The target is a DUF4259 domain-containing protein from Gammaproteobacteria.

Target sequence: MGAWSHESFGNDTACDWCGPLTSELDLAYVDKTLQTVLDTGDEDLDMDAASEAIAAAEVIARAKGRFGVRDACSQAIDDWVGKVRSVPSAALLAKARAALDRVVSEPSELLELWQESEDAEAWLSAVAQLRERIGS

Starting minibinder: SLEILIFRYRILKRILRAILRELLRERRELRRRRKERRGGPPSIEEIIEMLILSIKIRIVFAMIRMLYPMLRELEEELAEEERRERRRQ

Predicted structure:
């Protein structure tokens, strides 16, 4: 597992993002995070917004019981998901999938960074697997 | 101490991320200027400027990626140490 892990909770931005989530226990924060990505339109998608959207999508997948890699960084999120008992709506699932599609579509700073690394395929596969875990 | 080491690496990681954001901003600005220029091929100076910036971005991103597992391992060790201390008490 690398520093900017190709897993959703393995990066620093995702861990920083989770702080307000655990204080504000509903899916509105998740929804807002995903919407920020979609609101970018055709402009270059900011690296931090993309990373936060991946974290938000991971929360949704875990709320459905579809877990990715579990580690110390993700434990707070897993504890939160167990407590909140929210069921993501179909609209929220669709939004999450759309946001992930945007994250891996040009122009995207995060995509460009990973494409310049040796781990681009692993990262793209991790995002695709997250998209599948969210489902429909 | 382990706590001080973790604190120092967290600061280093924040600094590296700030540097990365600035380098990405600079690259966006260079790309914008090229688009507006309406010229033929870029000058040798422009090529060199973009190359150096891209190398800096790549290095800083690699440093962040290397730092994360080191910091995560230290944080896990601190958590284990704290568990051991609680069991002794």
């Amino acid at each position: 597992m690398g520093a900017w892990s190709h897993e959703s909770f393995g990066n620093d931005t995702a861990c920083d993002w989770c702080g307000p989530l655990t204080s504000e226990l509903d899916l509105a924060y998740v929804d807002k995070t995903l919407q920020t990505v979609l609101d970018t339109g055709d402009e270059d998608l900011d690296m931090d917004a993309a990373s936060e959207a991946i974290a938000a999508a991971e929360v949704i997948a875990r709320a459905k019981g579809r877990f990715g890699v579990r580690d110390a960084c993700s434990q707070a999120i897993d504890d939160w998901v167990g407590k909140v008992r929210s069921v993501p709506s179909a609209a929220l699932l669709a939004k999450a999938r759309a946001a992930l599609d945007r994250v891996v579509s040009e122009p995207s700073e995060l995509l460009e960074l990973w494409q310049e690394s040796e781990d681009a395929e692993a990262w793209l596969s991790a995002v695709a697997q997250l998209r599948e875990r969210i489902g429909s | 101490s382990l706590e001080i080491l973790i604190f120092r690496y967290r600061i280093l990681k924040r600094i590296l991320r700030a540097i990365l954001r600035e380098l990405l901003r600079e690259r966006r600005e260079l790309r914008r200027r090229r688009k507006e220029r309406r010229g033929g091929p870029p000058s040798i100076e422009e090529i060199i400027e973009m190359l150096i910036l891209s190398i800096k971005i790549r290095i800083v991103f690699a440093m962040i990626r290397m730092l994360y597992p080191m910091l995560r391992e230290l944080e896990e060790e601190l958590a284990e140490e704290e568990r051991r201390e609680r069991r002794r008490q």

All structures and binding changes here are computed predictions, and none has been measured.

## Design 1

Do the binder mutations arginine 31 to isoleucine and phenylalanine 61 to tyrosine push predicted affinity up or down? Down, sharply, and the starting design remains the parent. There, Arg31 on helix 1 forms a salt bridge with target Glu112, while Phe61 on helix 2 rests against target Trp4, Leu113 and Trp114. The variant finds no reliable pose; either the lost charge or a hydroxyl in hydrophobic surroundings could be responsible.

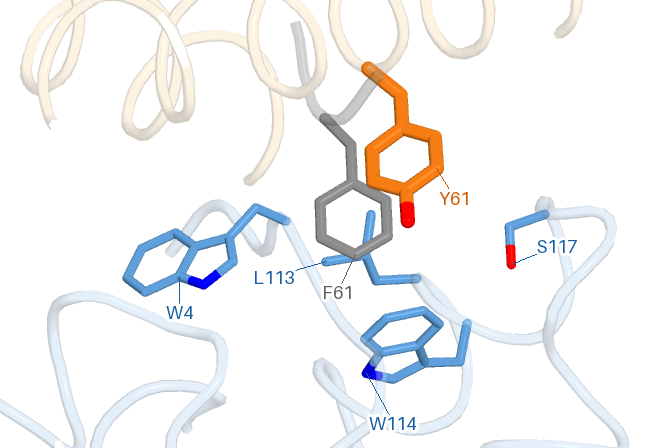
Phenylalanine 61 to tyrosine near target Trp4, Leu113 and Trp114, with the old side chain gray, the new one orange and target residues blue. Here and below, any dashes link polar atoms that lie close in one sampled model; the discussion ignores those that don't recur across predictions.

## Design 2

Is arginine 21 to glutamine, with arginine 58 to methionine, a predicted improvement? No, it is on par, so the parent stays. Gln21 replaces a salt bridge to target Asp48 with a hydrogen bond. Met58 loses a hydrogen bond to the target's Glu116 backbone and only grazes that residue. Neither charge seems essential.

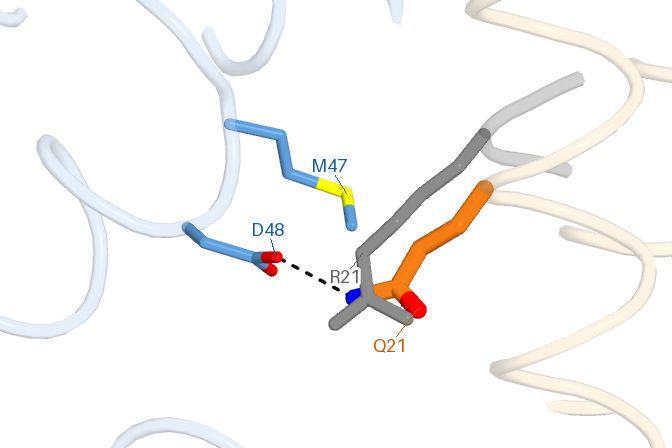
Arginine 21 to glutamine beside target Met47 and Asp48.

## Design 3

Should we prioritize arginine 17 to histidine with phenylalanine 61 to isoleucine? No, predicted binding falls steeply and we keep the parent. Arg17 bridges target Asp12 and Asp48 and hydrogen-bonds to Thr13. Histidine is shorter and mostly neutral, and isoleucine lacks Phe61's flat ring. With no dependable pose, we cannot divide the blame.

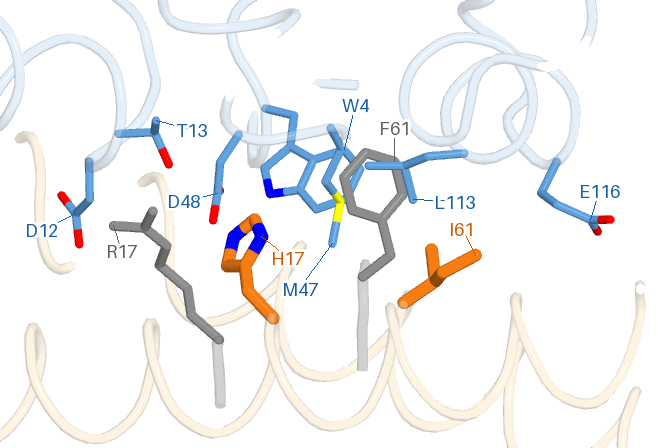
Arginine 17 to histidine and phenylalanine 61 to isoleucine, with target Trp4, Asp12, Asp48 and Leu113.

## Design 4

Is methionine 66 to arginine, with tyrosine 68 to arginine, deleterious to predicted binding? No, it is neutral, and the parent stands. Position 66 makes no lasting contact either way. Tyr68 lies against the target's loop residue Gly10, whereas Arg68 hydrogen-bonds to its backbone. The pose shifts, and binder Arg14 pairs with target Asp16.

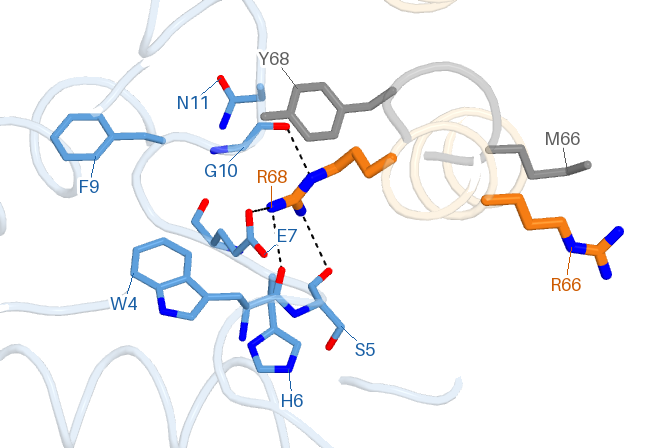
Methionine 66 and tyrosine 68, each to arginine, with target Trp4 through Gly10.

## Design 5

Which way do arginine 17 to asparagine and arginine 31 to proline move predicted affinity? Down, so both are dropped. In a shifted pose, Asn17 leaves the target's Asp12, Thr13 and Asp48 for Met1. Pro31 gives up the bridge to target Glu112 and may also disturb helix 1, since proline cannot donate a backbone hydrogen bond.

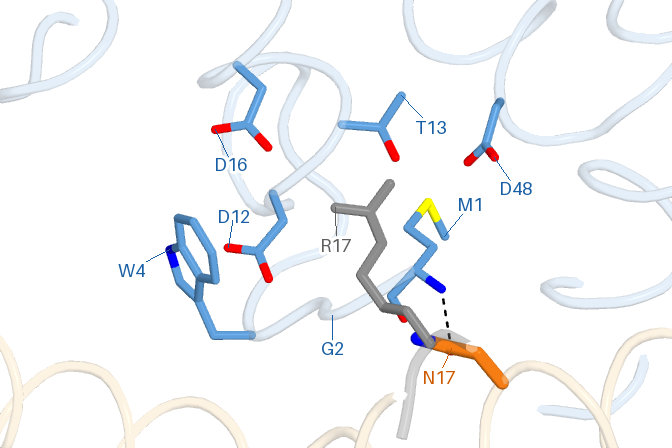
Arginine 17 to asparagine near target Met1, Asp12, Thr13 and Asp48.

## Design 6

Does lysine 13 to isoleucine, with arginine 27 to methionine, improve on the parent? No, predicted binding is level and neither is kept. Ile13 loses the salt bridge to target Asp12, and Met27 loses those to Glu112 and Glu116. Perhaps neighbors compensate: binder Arg14 now pairs with target Asp16, and binder Arg28 leans on target Glu109.

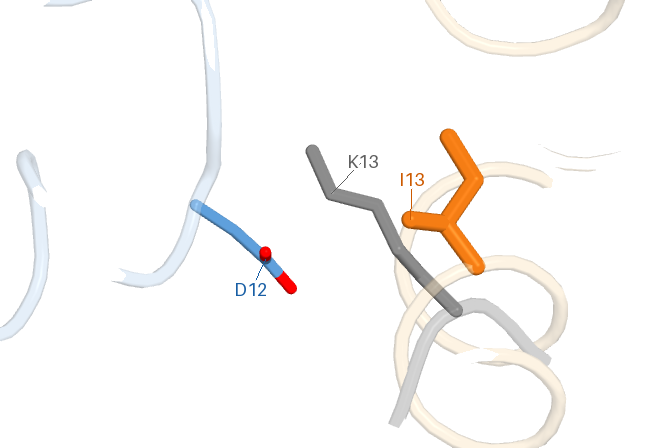
Lysine 13 to isoleucine beside target Asp12.

## Design 7

Is leucine 20 to arginine, with arginine 28 to leucine, worth making first? No, predicted binding collapses, and the parent stays. Leu20 sits against target Met47 and Leu113, and Arg28 pairs with Glu109. No credible pose remains. The pair plausibly puts a charge on a hydrophobic patch while leaving an acid without its partner.

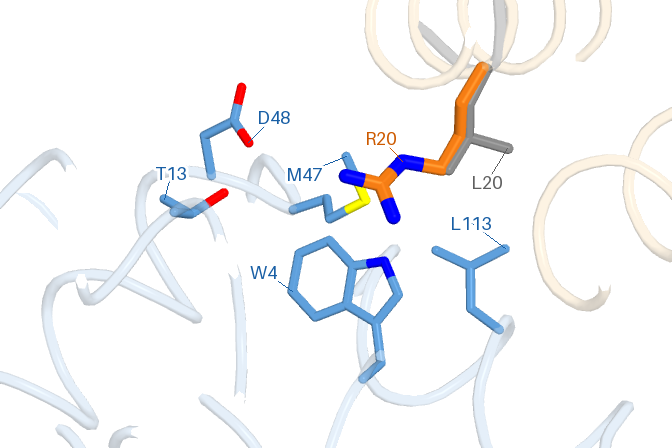
Leucine 20 to arginine, overlaid on the parent's pose, with target Met47 and Leu113.

## Design 8

Do phenylalanine 61 to tyrosine and methionine 66 to tyrosine harm predicted binding? Yes, and both are discarded. Tyr61 keeps target Leu113 but loses Trp4 and Trp114, while position 66 still has no stable contact. The pose shifts, pulling binder Leu20 off target Leu113. As in design 1, the hydroxyl may fit poorly.

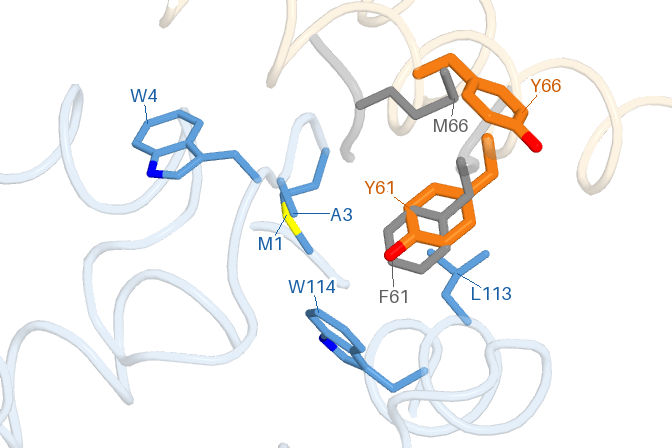
Phenylalanine 61 and methionine 66, each to tyrosine, with target Trp4, Leu113 and Trp114.

## Design 9

Would you expect arginine 21 to phenylalanine, with isoleucine 57 to proline, to raise or lower affinity? The prediction is far lower, so the parent holds. Phe21 cannot pair with target Asp48 as arginine or glutamine can. Ile57 only brushes target Leu113 and Glu116, but proline could kink helix 2. Either might explain why no trustworthy pose emerges.

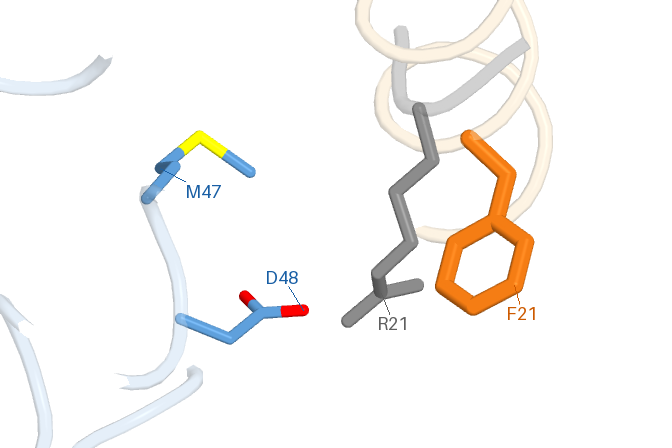
Arginine 21 to phenylalanine, overlaid on the parent's pose, with target Met47 and Asp48.

## Design 10

Is arginine 17 to tyrosine, with phenylalanine 61 to valine, an improvement? No, it is a long step backward in predicted binding, and is set aside. The pose is unresolved. Tyr17 cannot reproduce the salt bridges to target Asp12 and Asp48, and valine is probably too small to span the target's Trp4, Leu113 and Trp114.

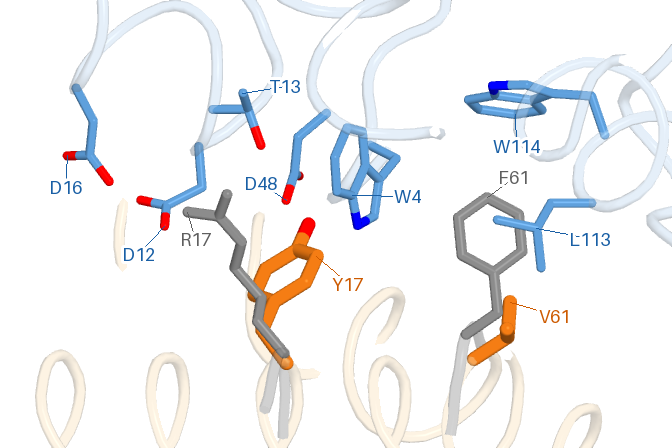
Arginine 17 to tyrosine and phenylalanine 61 to valine, overlaid on the parent's pose, with target Asp12, Asp48, Leu113 and Trp114.

## Design 11

Should we give priority to leucine 24 to isoleucine with leucine 71 to isoleucine? Yes, predicted binding rises, and this becomes the parent. Leu24 touches target Glu109; Ile24, branching closer to the backbone, also reaches Met47. Binder Arg21 adds packing against target Asp48. Position 71 has no persistent contact, so Ile24 is the likelier contributor, though it is not tested alone.

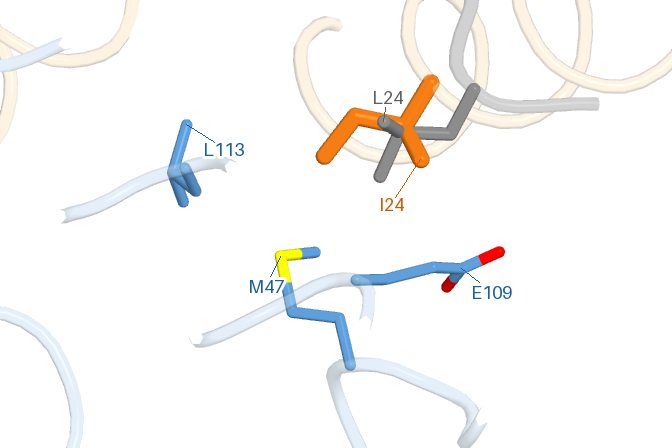
Leucine 24 to isoleucine with target Met47, Glu109 and Leu113.

## Design 12

Is arginine 17 to methionine, with serine 54 to arginine, deleterious? No, it is predicted to be advantageous, and both pass into the new parent. In the previous parent, Arg17 touches target Phe9 and bridges Asp12; Met17 only skims Asp12 and Thr13. Ser54 has no regular partner, but the longer, charged Arg54 pairs with target Glu116. That bridge, and binder Arg14 settling against target Asp12, may outweigh the loss.

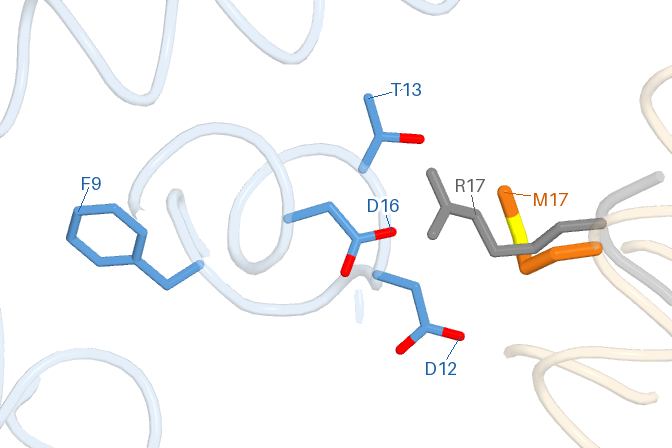
Arginine 17 to methionine with target Phe9, Asp12, Thr13 and Asp16.

## Design 13

Do alanine 62 to asparagine and tyrosine 68 to serine send predicted affinity up or down? Down, and the parent stays. Tyr68 now covers target Trp4, Ser5 and Gly10, whereas little Ser68 scarcely reaches Ser8. Asn62, like alanine, makes no consistent contact. Binder Leu20 also loses target Met47, and binder Arg58 its backbone hydrogen bond. Either mutation could be the cause.

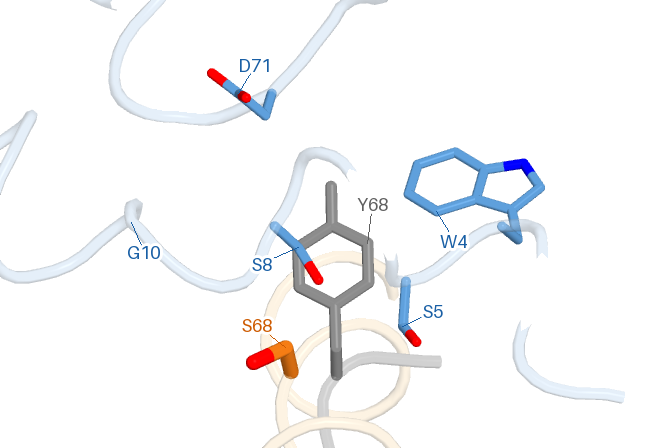
Tyrosine 68 to serine with target Trp4, Ser5, Ser8 and Gly10.

## Design 14

Does arginine 58 to alanine, with alanine 62 to asparagine, beat the parent? No, predicted binding falls and neither is retained. Asn62 takes over from Arg58 in hydrogen-bonding to the target's Glu116 backbone. The pose shifts, and binder Lys13 and Arg14 lose their bridges to target Asp12 and Asp16. Since methionine is tolerated at 58, suspicion leans toward Asn62.

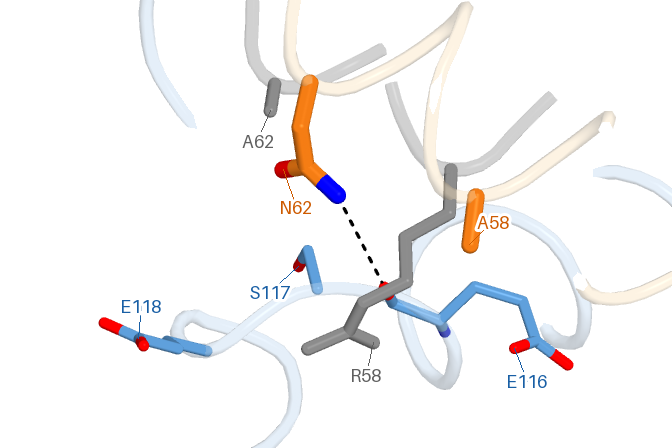
Arginine 58 to alanine and alanine 62 to asparagine beside target Glu116, Ser117 and Glu118.

## Design 15

Should lysine 35 to arginine, with arginine 65 to leucine, go to the front of the queue? There is no particular reason: predicted binding is unchanged, as is the parent. Position 35 has no firm contact either way. Leu65 loses the bridge to target Asp119 but still packs against Trp114, suggesting that the packing matters more than the charge.

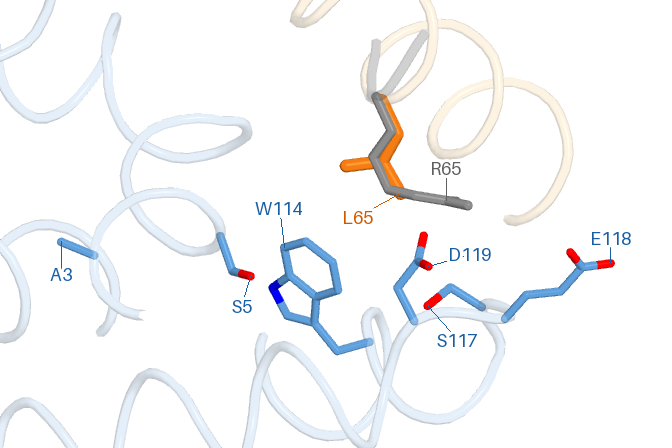
Arginine 65 to leucine with target Trp114 and Asp119.

## Design 16

Are phenylalanine 61 to valine and tyrosine 68 to asparagine damaging to predicted binding? Yes, severely, and the parent is kept. Phe61 lies on target Leu113, Trp114 and Ser117, and Tyr68 on Trp4, Ser5 and Gly10. Without both rings, no convincing pose forms. Arginine is tolerated at 68, whereas every design replacing Phe61 loses ground, which points toward Val61.

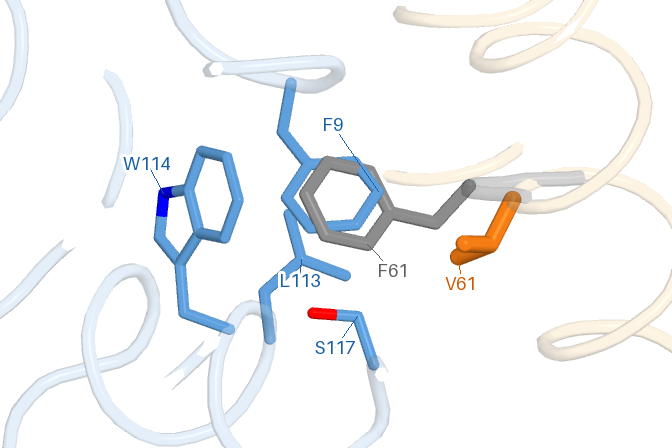
Phenylalanine 61 to valine with target Leu113, Trp114 and Ser117.

## Design 17

Where do isoleucine 57 to alanine and tyrosine 68 to serine take predicted affinity? In neither direction, it seems, so the parent remains. Ala57 grazes target Leu113 much as isoleucine does. Ser68 gives up target Trp4, Ser5 and Gly10 at no apparent cost, which suggests Asn62 is the trouble in design 13.

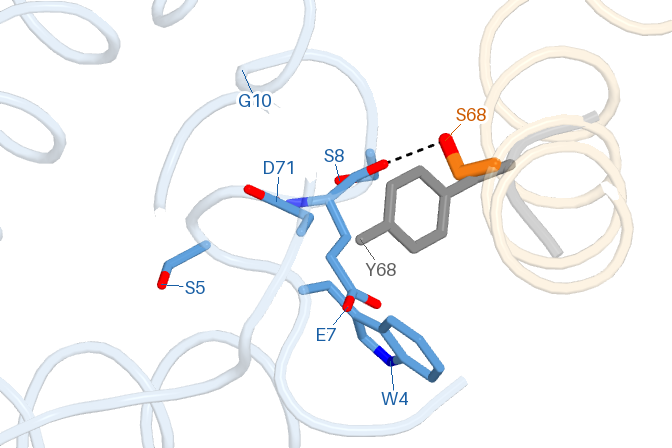
Tyrosine 68 to serine beside target Trp4, Ser5, Ser8 and Gly10.

## What the predictions favor

The best is design 12, predicted to bind far better than the start. It carries arginine 17 to methionine, leucine 24 to isoleucine, serine 54 to arginine and leucine 71 to isoleucine.

Final sequence: SLEILIFRYRILKRILMAILRELIRERRELRRRRKERRGGPPSIEEIIEMLILRIKIRIVFAMIRMLYPMIRELEEELAEEERRERRRQ

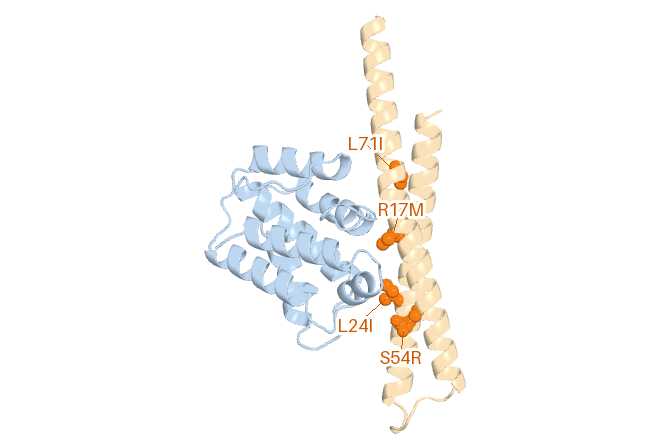
The final complex, with the target pale blue, the binder pale orange and side chains that differ from the start as orange spheres.

The predictions favor a hydrophobic center: binder Phe61 on target Leu113 and Trp114, Leu20 on Met47 and Leu113, and Ile24 on Met47. Around it, the acidic target suits positive side chains. Binder Lys13 and Arg14 meet target Asp12 and Asp16, Arg21 meets Asp48, Arg28 meets Asp46 and Glu109, Arg27 and Arg31 meet Glu112, and Arg54 meets Glu116. Several such charges appear replaceable, as do binder Arg58, Arg65 and Tyr68.

Because mutations come in pairs, individual verdicts are inferences. With that caution, the predictions argue against replacing binder Phe61, charging position 20, removing Arg28 or Arg31, placing asparagine at 62, or putting proline into either helix.